Biochemist: The target is subunit E of the V-type ATP synthase from Traorella, possibly just one domain of it, and the binder is a nanobody.

Target sequence: MNDLDKIVFYMKEEINKQADAEVEHIQKEADEIREREEKKVMDEAKKEADLHLEAAKRRMSQKKSQMISQYQSDKTKTLIQQRNAYTQKLFDEVKEKLLEFCSSDDYLEYMKKKIDKYAFDQKVNVYVKKEDLRLEKMFKEKLDCEVLAGDIEIGGFKIETWNQQIMDETLDSALKDQRVWFEDHSMMILQ

Starting nanobody: EVQLQESGGGLVQAGGSLRLSCAASGSTFRINTMGWYRQAPGKQREVVAVIWSDGSTNYVDSVKGRFTISRDNAKNTVYLQMNSLKPEDTAVYYCNVRLAGNVGSVEWGKGTLVTVSS

Predicted structure:
């Protein structure tokens, strides 16, 4: 072998060692870049997942609160409806008994006692339900009055003075006042 | 239905006179009580005079001796003769009737303006 063959062999081996070192360096740089990009993607993904999880928790909490509120509202509506139905039935029964009373002999005595409370030095209007116009003589014996049909469903009378003062002795107003009182106090009972 | 129409309002000087009329027209109802009422600006409507079916009358104290209510049952008309008018009589005047028969009701007119200048 001549000296040129040894030089060529030595140079080829040095070139291969330098190429191997460059390949290893490039691989390490590539690995470092890959790891950095993977961590960046994972951190972004975790941040997005955490935001979605928090939004989902808020949506579930709101939905739970809405469902509880709806249930409580529905329960309250049912209780109010039951109370209103009972109240209506009660006052319908009272009204029917008052109508029976207005057809009884006791009604005439009741009306006489009510009229006895009133005395006027001037003429007045007396309003009664249409069926009670038959009692005109009874009113005129006690009062200087004109007897008229009024907007009265159950019974009793109203007196109106010439200067428009009104005395209401109707059973209609008495029943209405009792219902208003009952409803106000029943609201204190309703939970 | 009964319809009421007031007339006779207007402008008059203090010490002057006006005669208001109110005619009732419509269905055949018997009219029991007829009256005149007034509402001054910013005040509530008040009674002035009432005439009953038997011809008896009532007046508010502020108009006694100056105003006279009368009625013509043949025409279903009520009148208010207003004498010795004062600036405090300035108001919209309304007539009103009470009906006899199957349905008692209060019917009101549309009003007529009376202005009394000083």

Where does the nanobody sit?

Structural biologist: Mostly on strands and loops, around target residues Q122 to Y127, E146 to D151 and E160 to Q164, with helical K130 and L133 nearby. Numbering is sequential along each chain, with no antibody scheme. Every structure and binding outcome here is a computed prediction, not an assay result.

Biochemist: The first step combines T33→A, Y59→V and G101→S. In CDR1, T33 hydrogen-bonds to target E146, while Y59 in CDR2 grazes target W162 and G101 in CDR3 grazes target A149. What is this likely to do to binding?

Structural biologist: Likely diminish it. No reliable pose emerges. Alanine lacks threonine's hydrogen-bonding hydroxyl, but any of the three changes could be responsible.

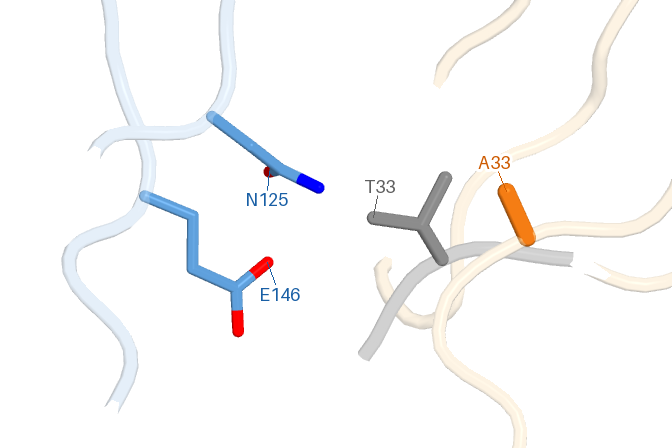
T33→A beside target N125 and E146, with the old side chain gray, the new one orange and target residues blue. These views use one predicted model apiece and draw its polar contacts as dashes; the discussion ignores those that don't recur across predictions.

Biochemist: Next come W52→Q, G104→I and V106→I. W52 in CDR2 lies against target K123, V124, N125, E146 and W162. In CDR3, G104 makes a backbone hydrogen bond with target A149, and V106 has no lasting contact. Will the target be bound less tightly?

Structural biologist: Yes, far less tightly, the prediction says, and the binder's placement is uncertain. Losing the broad aromatic ring is a plausible cause, though a branched side chain at 104 could also strain the loop.

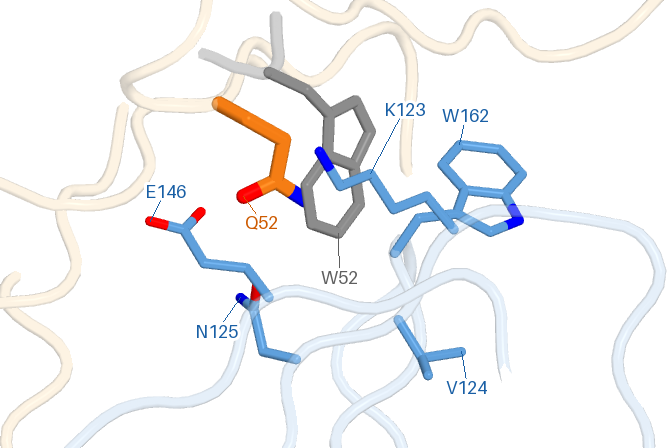
W52→Q with target K123, V124, N125, E146 and W162.

Biochemist: N58 in CDR2 rests against target W162. Is the N58→L variant a stronger binder?

Structural biologist: No, it's predicted to be much weaker, with no convincing pose. Leucine might seem a natural partner for tryptophan, but this spot may need a polar side chain.

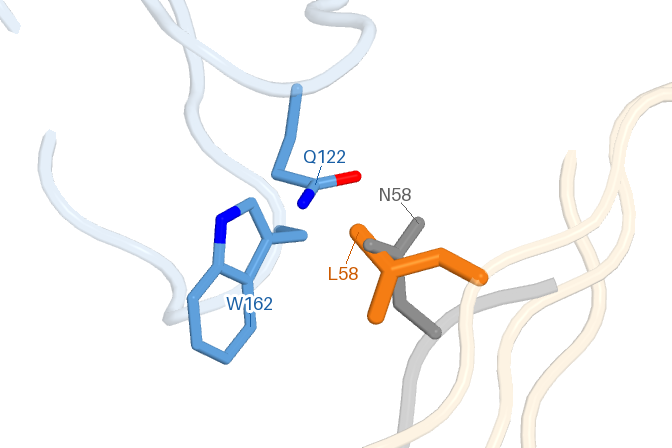
N58→L near target Q122 and W162.

Biochemist: What is N58→D likely to do, at that same contact with W162?

Structural biologist: Likely diminish binding sharply, again without a dependable pose. Aspartate keeps asparagine's shape but adds a charge and loses a hydrogen-bond donor. Together with leucine, that suggests the neutral amide itself matters.

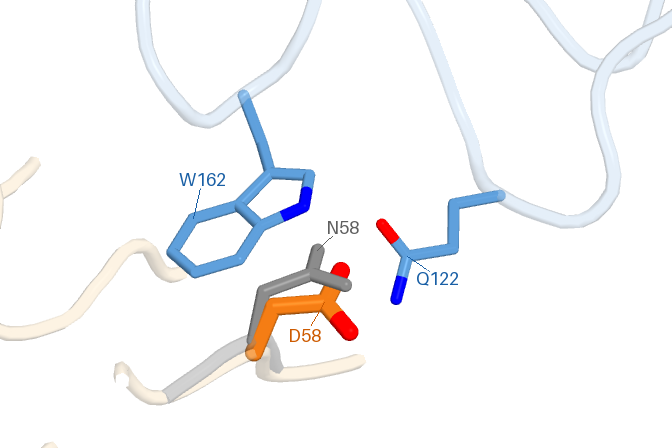
N58→D laid onto the earlier design's pose, with target Q122 and W162.

Biochemist: Now N32→R, S53→W and N58→M. N32 in CDR1 sits against target E146 and L148, S53 in CDR2 hydrogen-bonds to E146 through backbone and side chain, and N58 meets W162. Will the target be held less tightly?

Structural biologist: Yes, the computed binding is far weaker, and no pose can be trusted. Two bulky residues may crowd E146, and the amide at 58 is gone too, so the causes can't be separated.

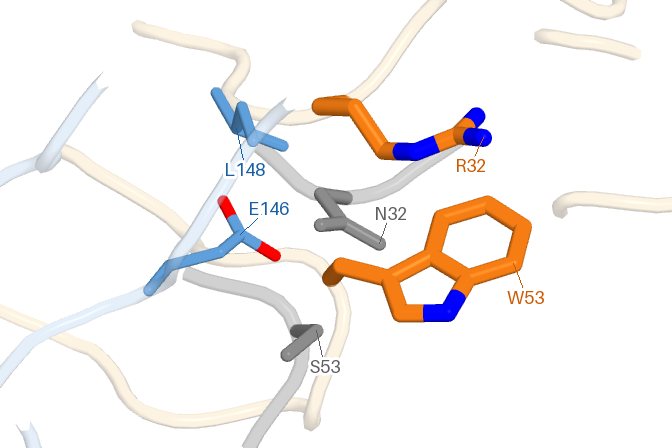
N32→R and S53→W beside target E146 and L148.

Biochemist: Take S53→G, Y59→Q and V106→I. S53 bonds to target E146, Y59 brushes target W162, and V106 has no steady partner. Is this a stronger binder?

Structural biologist: No, it's expected to be weaker, and its position is unresolved. Glycine removes a hydroxyl that bonds to E146 and may loosen CDR2, although the other changes could contribute.

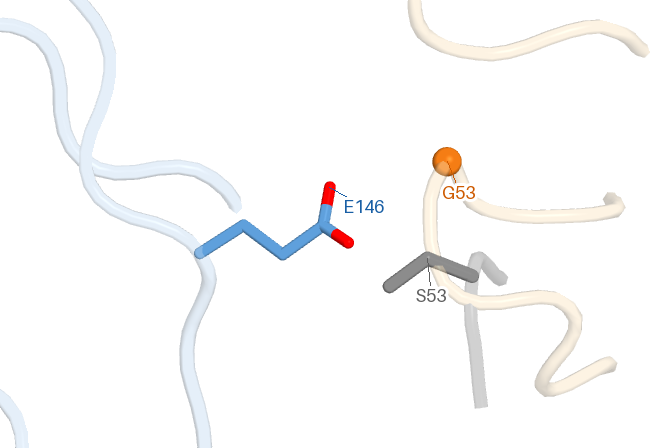
S53→G beside target E146.

Biochemist: Then D54→E, V103→Y and G104→F. D54 in CDR2 forms a salt bridge with target K123. In CDR3, V103 skims target A149 and G104 bonds to its backbone. What's the likely effect on binding?

Structural biologist: Likely a loss, with no reliable pose. Glutamate keeps the charge but reaches farther, and two new rings may be hard to fit against the target. Neither explanation is isolated.

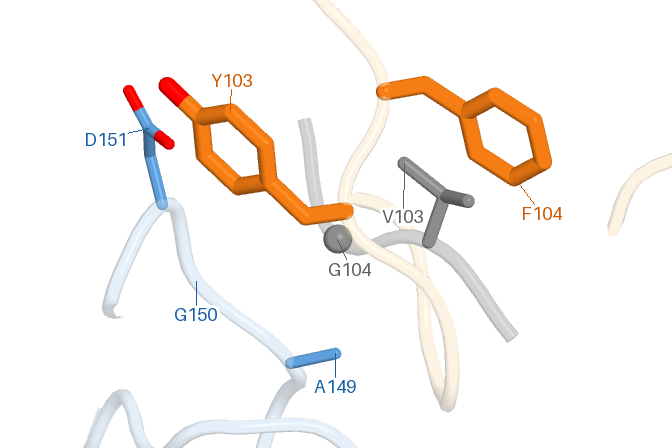
V103→Y and G104→F with target A149, G150 and D151.

Biochemist: Binder S53 has those two hydrogen bonds to target E146. Will the target be bound less tightly after S53→T?

Structural biologist: No, more tightly, according to the prediction. Threonine keeps both bonds and also presses against E146, so its extra methyl probably improves the fit without costing the hydroxyl. This variant becomes the working design.

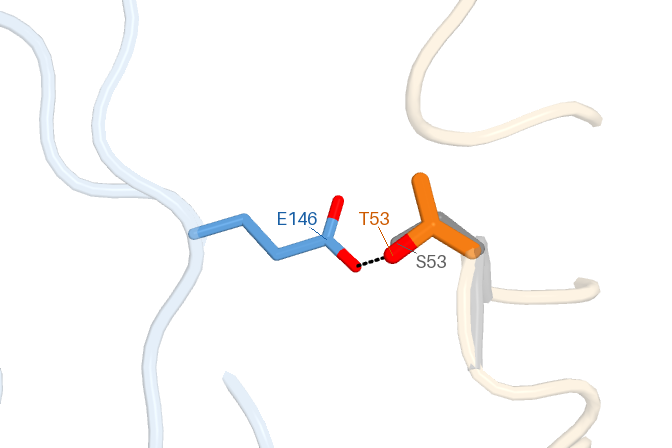
S53→T beside target E146.

Biochemist: In that design, W52 still spans target K123, V124, N125, E146 and W162. Is the W52→F variant a stronger binder?

Structural biologist: No, it's modelled as far weaker. Phenylalanine retains only K123 and N125. Binder S56 gains a hydrogen bond to K123 and binder N58 reaches target Q122, but these apparently can't make up for the larger ring.

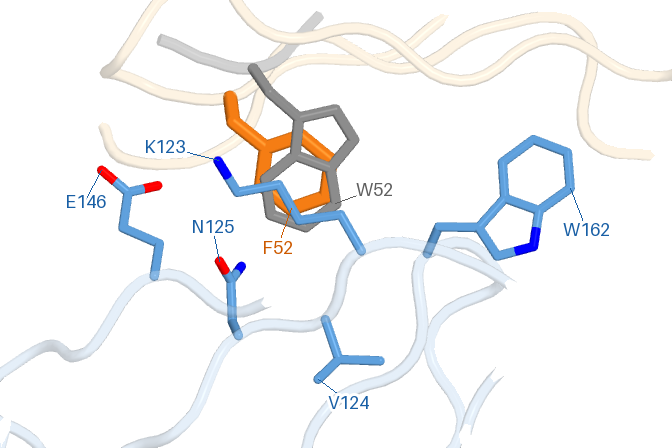
W52→F with target K123, V124, N125, E146 and W162.

Biochemist: G101 in CDR3 lightly touches target L133 and A149. What is G101→E likely to do?

Structural biologist: Likely diminish binding. The glutamate only brushes target D151. Binder N58 gains a hydrogen bond to target Q122 and binder R98 packs against target E160, but T53 loses its backbone bond and packing with E146. That distant loss may be the cost.

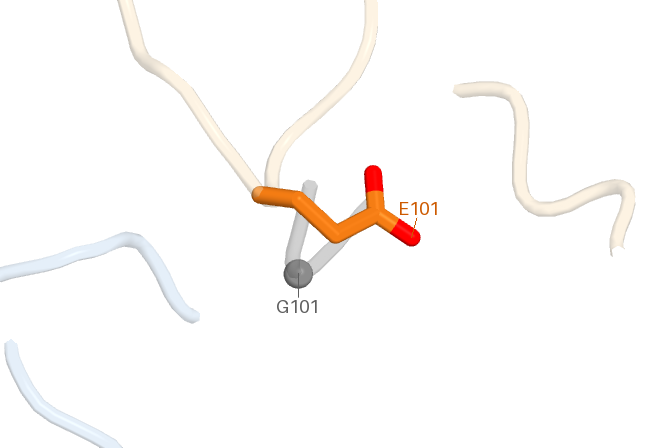
G101→E, with the old binder laid onto the new pose.

Biochemist: Next are V50→L, N58→M and V103→L. V50 in CDR2 just reaches target W162, N58 lies against it, and V103 skims target A149, G150 and D151. Will the target be bound less tightly?

Structural biologist: Yes, much less tightly in the prediction, which finds no dependable pose. Replacing N58 is a suspect, given the single changes there, but the two leucines aren't cleared.

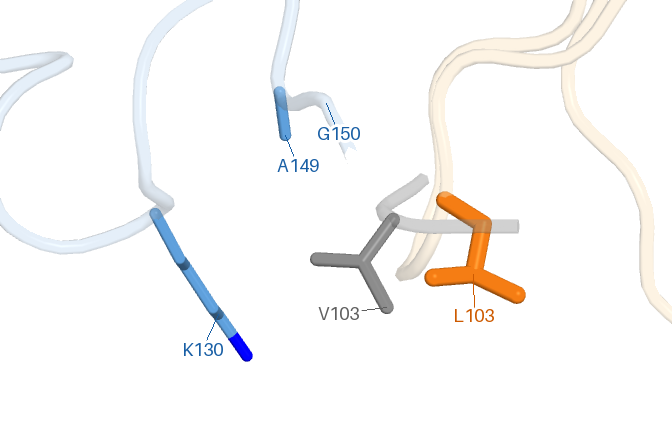
V103→L with target K130, A149 and G150.

Biochemist: Consider N32→A, V50→W and G101→E. N32 rests on target L148, V50 grazes target W162, and G101 grazes target L133 and A149. Is this variant a stronger binder?

Structural biologist: Yes, it's predicted to be stronger, and it becomes the working design. A32 keeps the L148 contact, W50 lies across target E160, T161 and W162, and E101 brushes target K130, L133 and A149. Binder R98 gains a hydrogen bond to target Q164, and binder A100 pairs with the backbone of A149. The tryptophan plausibly fills space that valine leaves empty, but the credit belongs to the set. G101→E is unfavorable alone, so it may be helped or simply outweighed here.

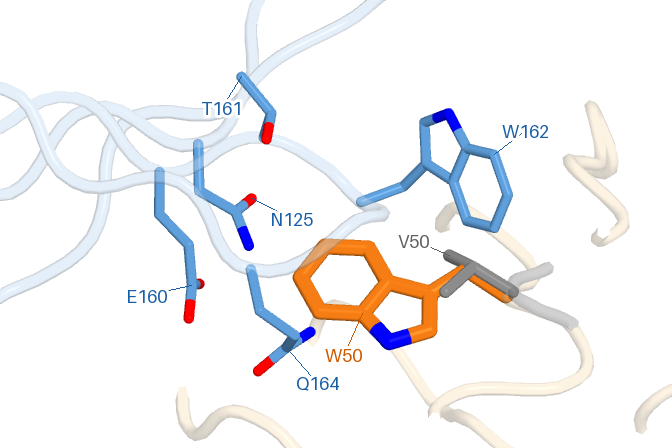
V50→W with target N125, E160, T161, W162 and Q164.

Biochemist: With W50 present, W52 touches target K123, V124, N125 and E146. What is W52→F likely to do in this setting?

Structural biologist: Likely diminish binding. Phenylalanine keeps all four partners, but the pose shifts. Binder Y37 bonds to the backbone of target W162, and binder S56 bonds to and packs against K123. Meanwhile A32 leaves target L148, and R98 loses its hydrogen bonds to target Y127 and Q164. The larger ring may help seat the whole binder.

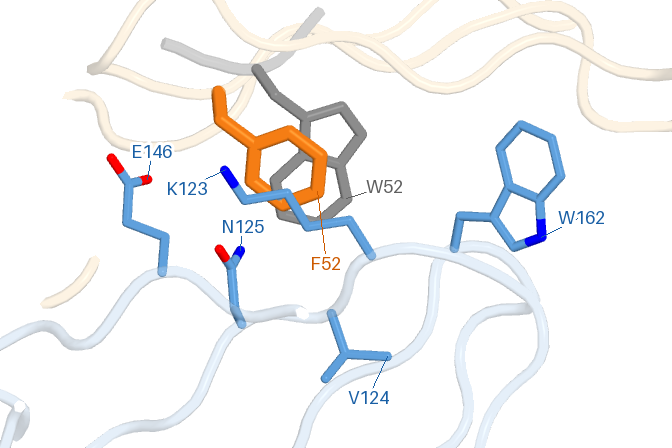
W52→F with target K123, V124, N125, E146 and W162.

Biochemist: F29 in CDR1 makes no lasting contact with the target. Will the target be bound less tightly after F29→I?

Structural biologist: Yes, less tightly, by the computation. Isoleucine makes no steady contact either, yet W50 loses its packing with target E160, and V103 with target D151. Phenylalanine may support the loops from within, though the contacts don't show how.

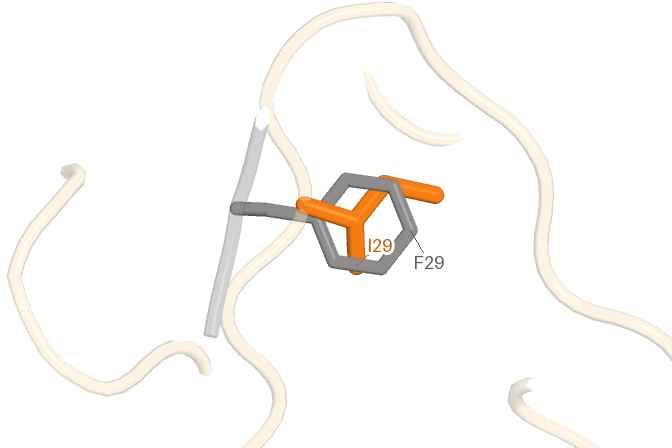
F29→I in the binder.

Biochemist: Now A32→Y, W50→V and L99→F. A32 touches target L148, W50 covers target E160, T161 and W162, and L99 in CDR3 skims L148. Is this a stronger binder?

Structural biologist: No, it's predicted to be weaker. Y32 still meets L148, but V50 only grazes W162 and F99 has no steady partner. Binder W52 regains W162 and G104 regains its backbone bond to target A149, while A100 loses that bond and R98 loses its bond to target Q164. This fits a useful role for W50, without isolating it.

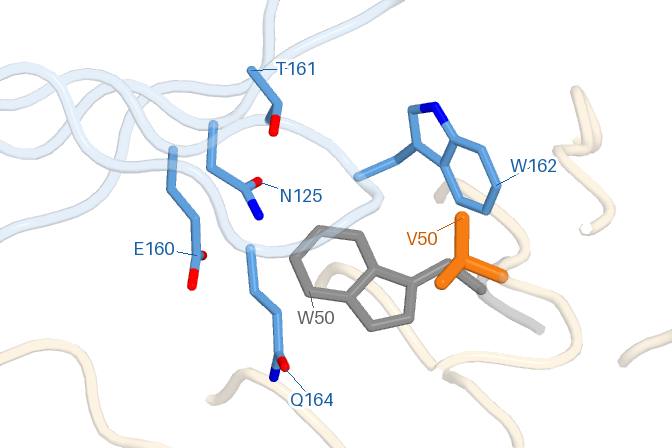
W50→V with target N125, E160, T161, W162 and Q164.

Biochemist: Binder V103 lies against target G150 and D151. What's V103→P likely to do?

Structural biologist: Likely nothing much. Proline keeps both contacts and adds target A149, so either compact nonpolar residue seems to serve. The working design keeps valine.

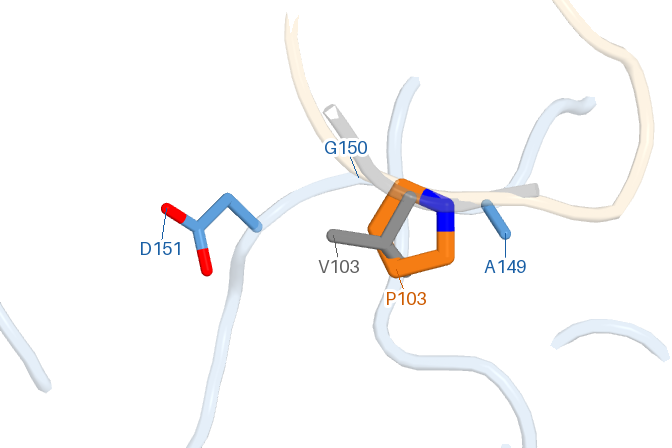
V103→P with target A149, G150 and D151.

Biochemist: N102 in CDR3 has only a faint contact with target A149. Will the target be bound less tightly after N102→Y?

Structural biologist: No, about equally tightly in the model. Tyrosine's contact is just as faint, and V103 loses its packing with target D151. The ring seems to find nothing to grip, and the change isn't kept.

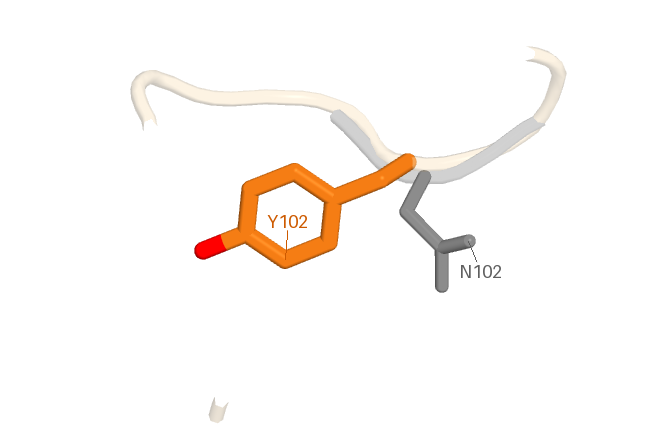
N102→Y in the binder.

Biochemist: R98 in CDR3 hydrogen-bonds to target Y127 and Q164 and forms a salt bridge with target E160. Is the R98→L variant a stronger binder?

Structural biologist: No, it's predicted to be far weaker, with no credible pose. Leucine offers neither charge nor side-chain hydrogen bonds, so it probably leaves those three polar partners unsatisfied.

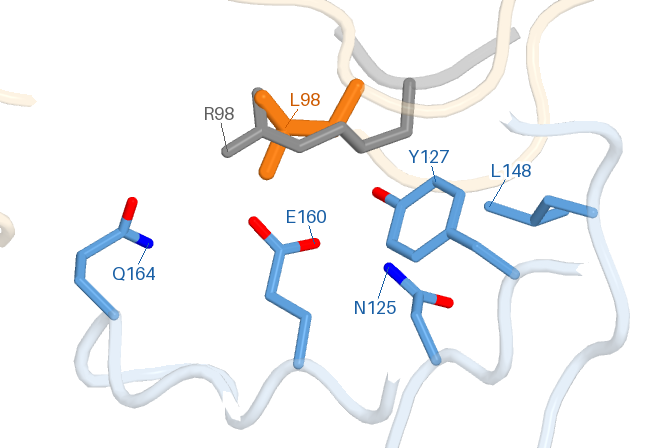
R98→L laid onto the earlier design's pose, with target N125, Y127, L148, E160 and Q164.

Biochemist: Which design comes out best overall?

Structural biologist: The one carrying S53→T together with N32→A, V50→W and G101→E. Its predicted binding is far better than the starting nanobody's, though the modelled interface is only moderately certain.

Final nanobody: EVQLQESGGGLVQAGGSLRLSCAASGSTFRIATMGWYRQAPGKQREVVAWIWTDGSTNYVDSVKGRFTISRDNAKNTVYLQMNSLKPEDTAVYYCNVRLAENVGSVEWGKGTLVTVSS

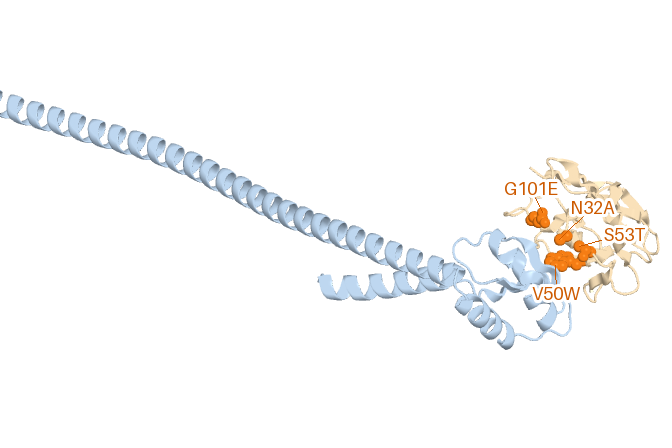
The whole final complex, with the target pale blue, the binder pale orange and side chains that differ from the start as orange spheres.

Biochemist: So what does this target want from a binder?

Structural biologist: The predictions favor broad aromatic surfaces flanked by well-matched polar groups. They prefer tryptophan at binder position 52, against target K123 to N125 and E146, and probably at 50, across E160 to W162. They favor threonine at 53 for bonding and packing with E146, asparagine at 58 beside W162, and arginine at 98 for Y127, E160 and Q164.

Further modelled contacts, less directly tested, pair binder D54 with target K123, T33 with N125, A32 with L148, framework V47 with W162 to Q164, and the backbone of A100 with that of A149. At binder position 103, valine and proline do about equally well.

The predictions argue against shrinking W52, replacing the amide at 58, removing the arginine at 98 or adding E101 on its own. They also favor keeping F29, even though it has no steady contact with the target.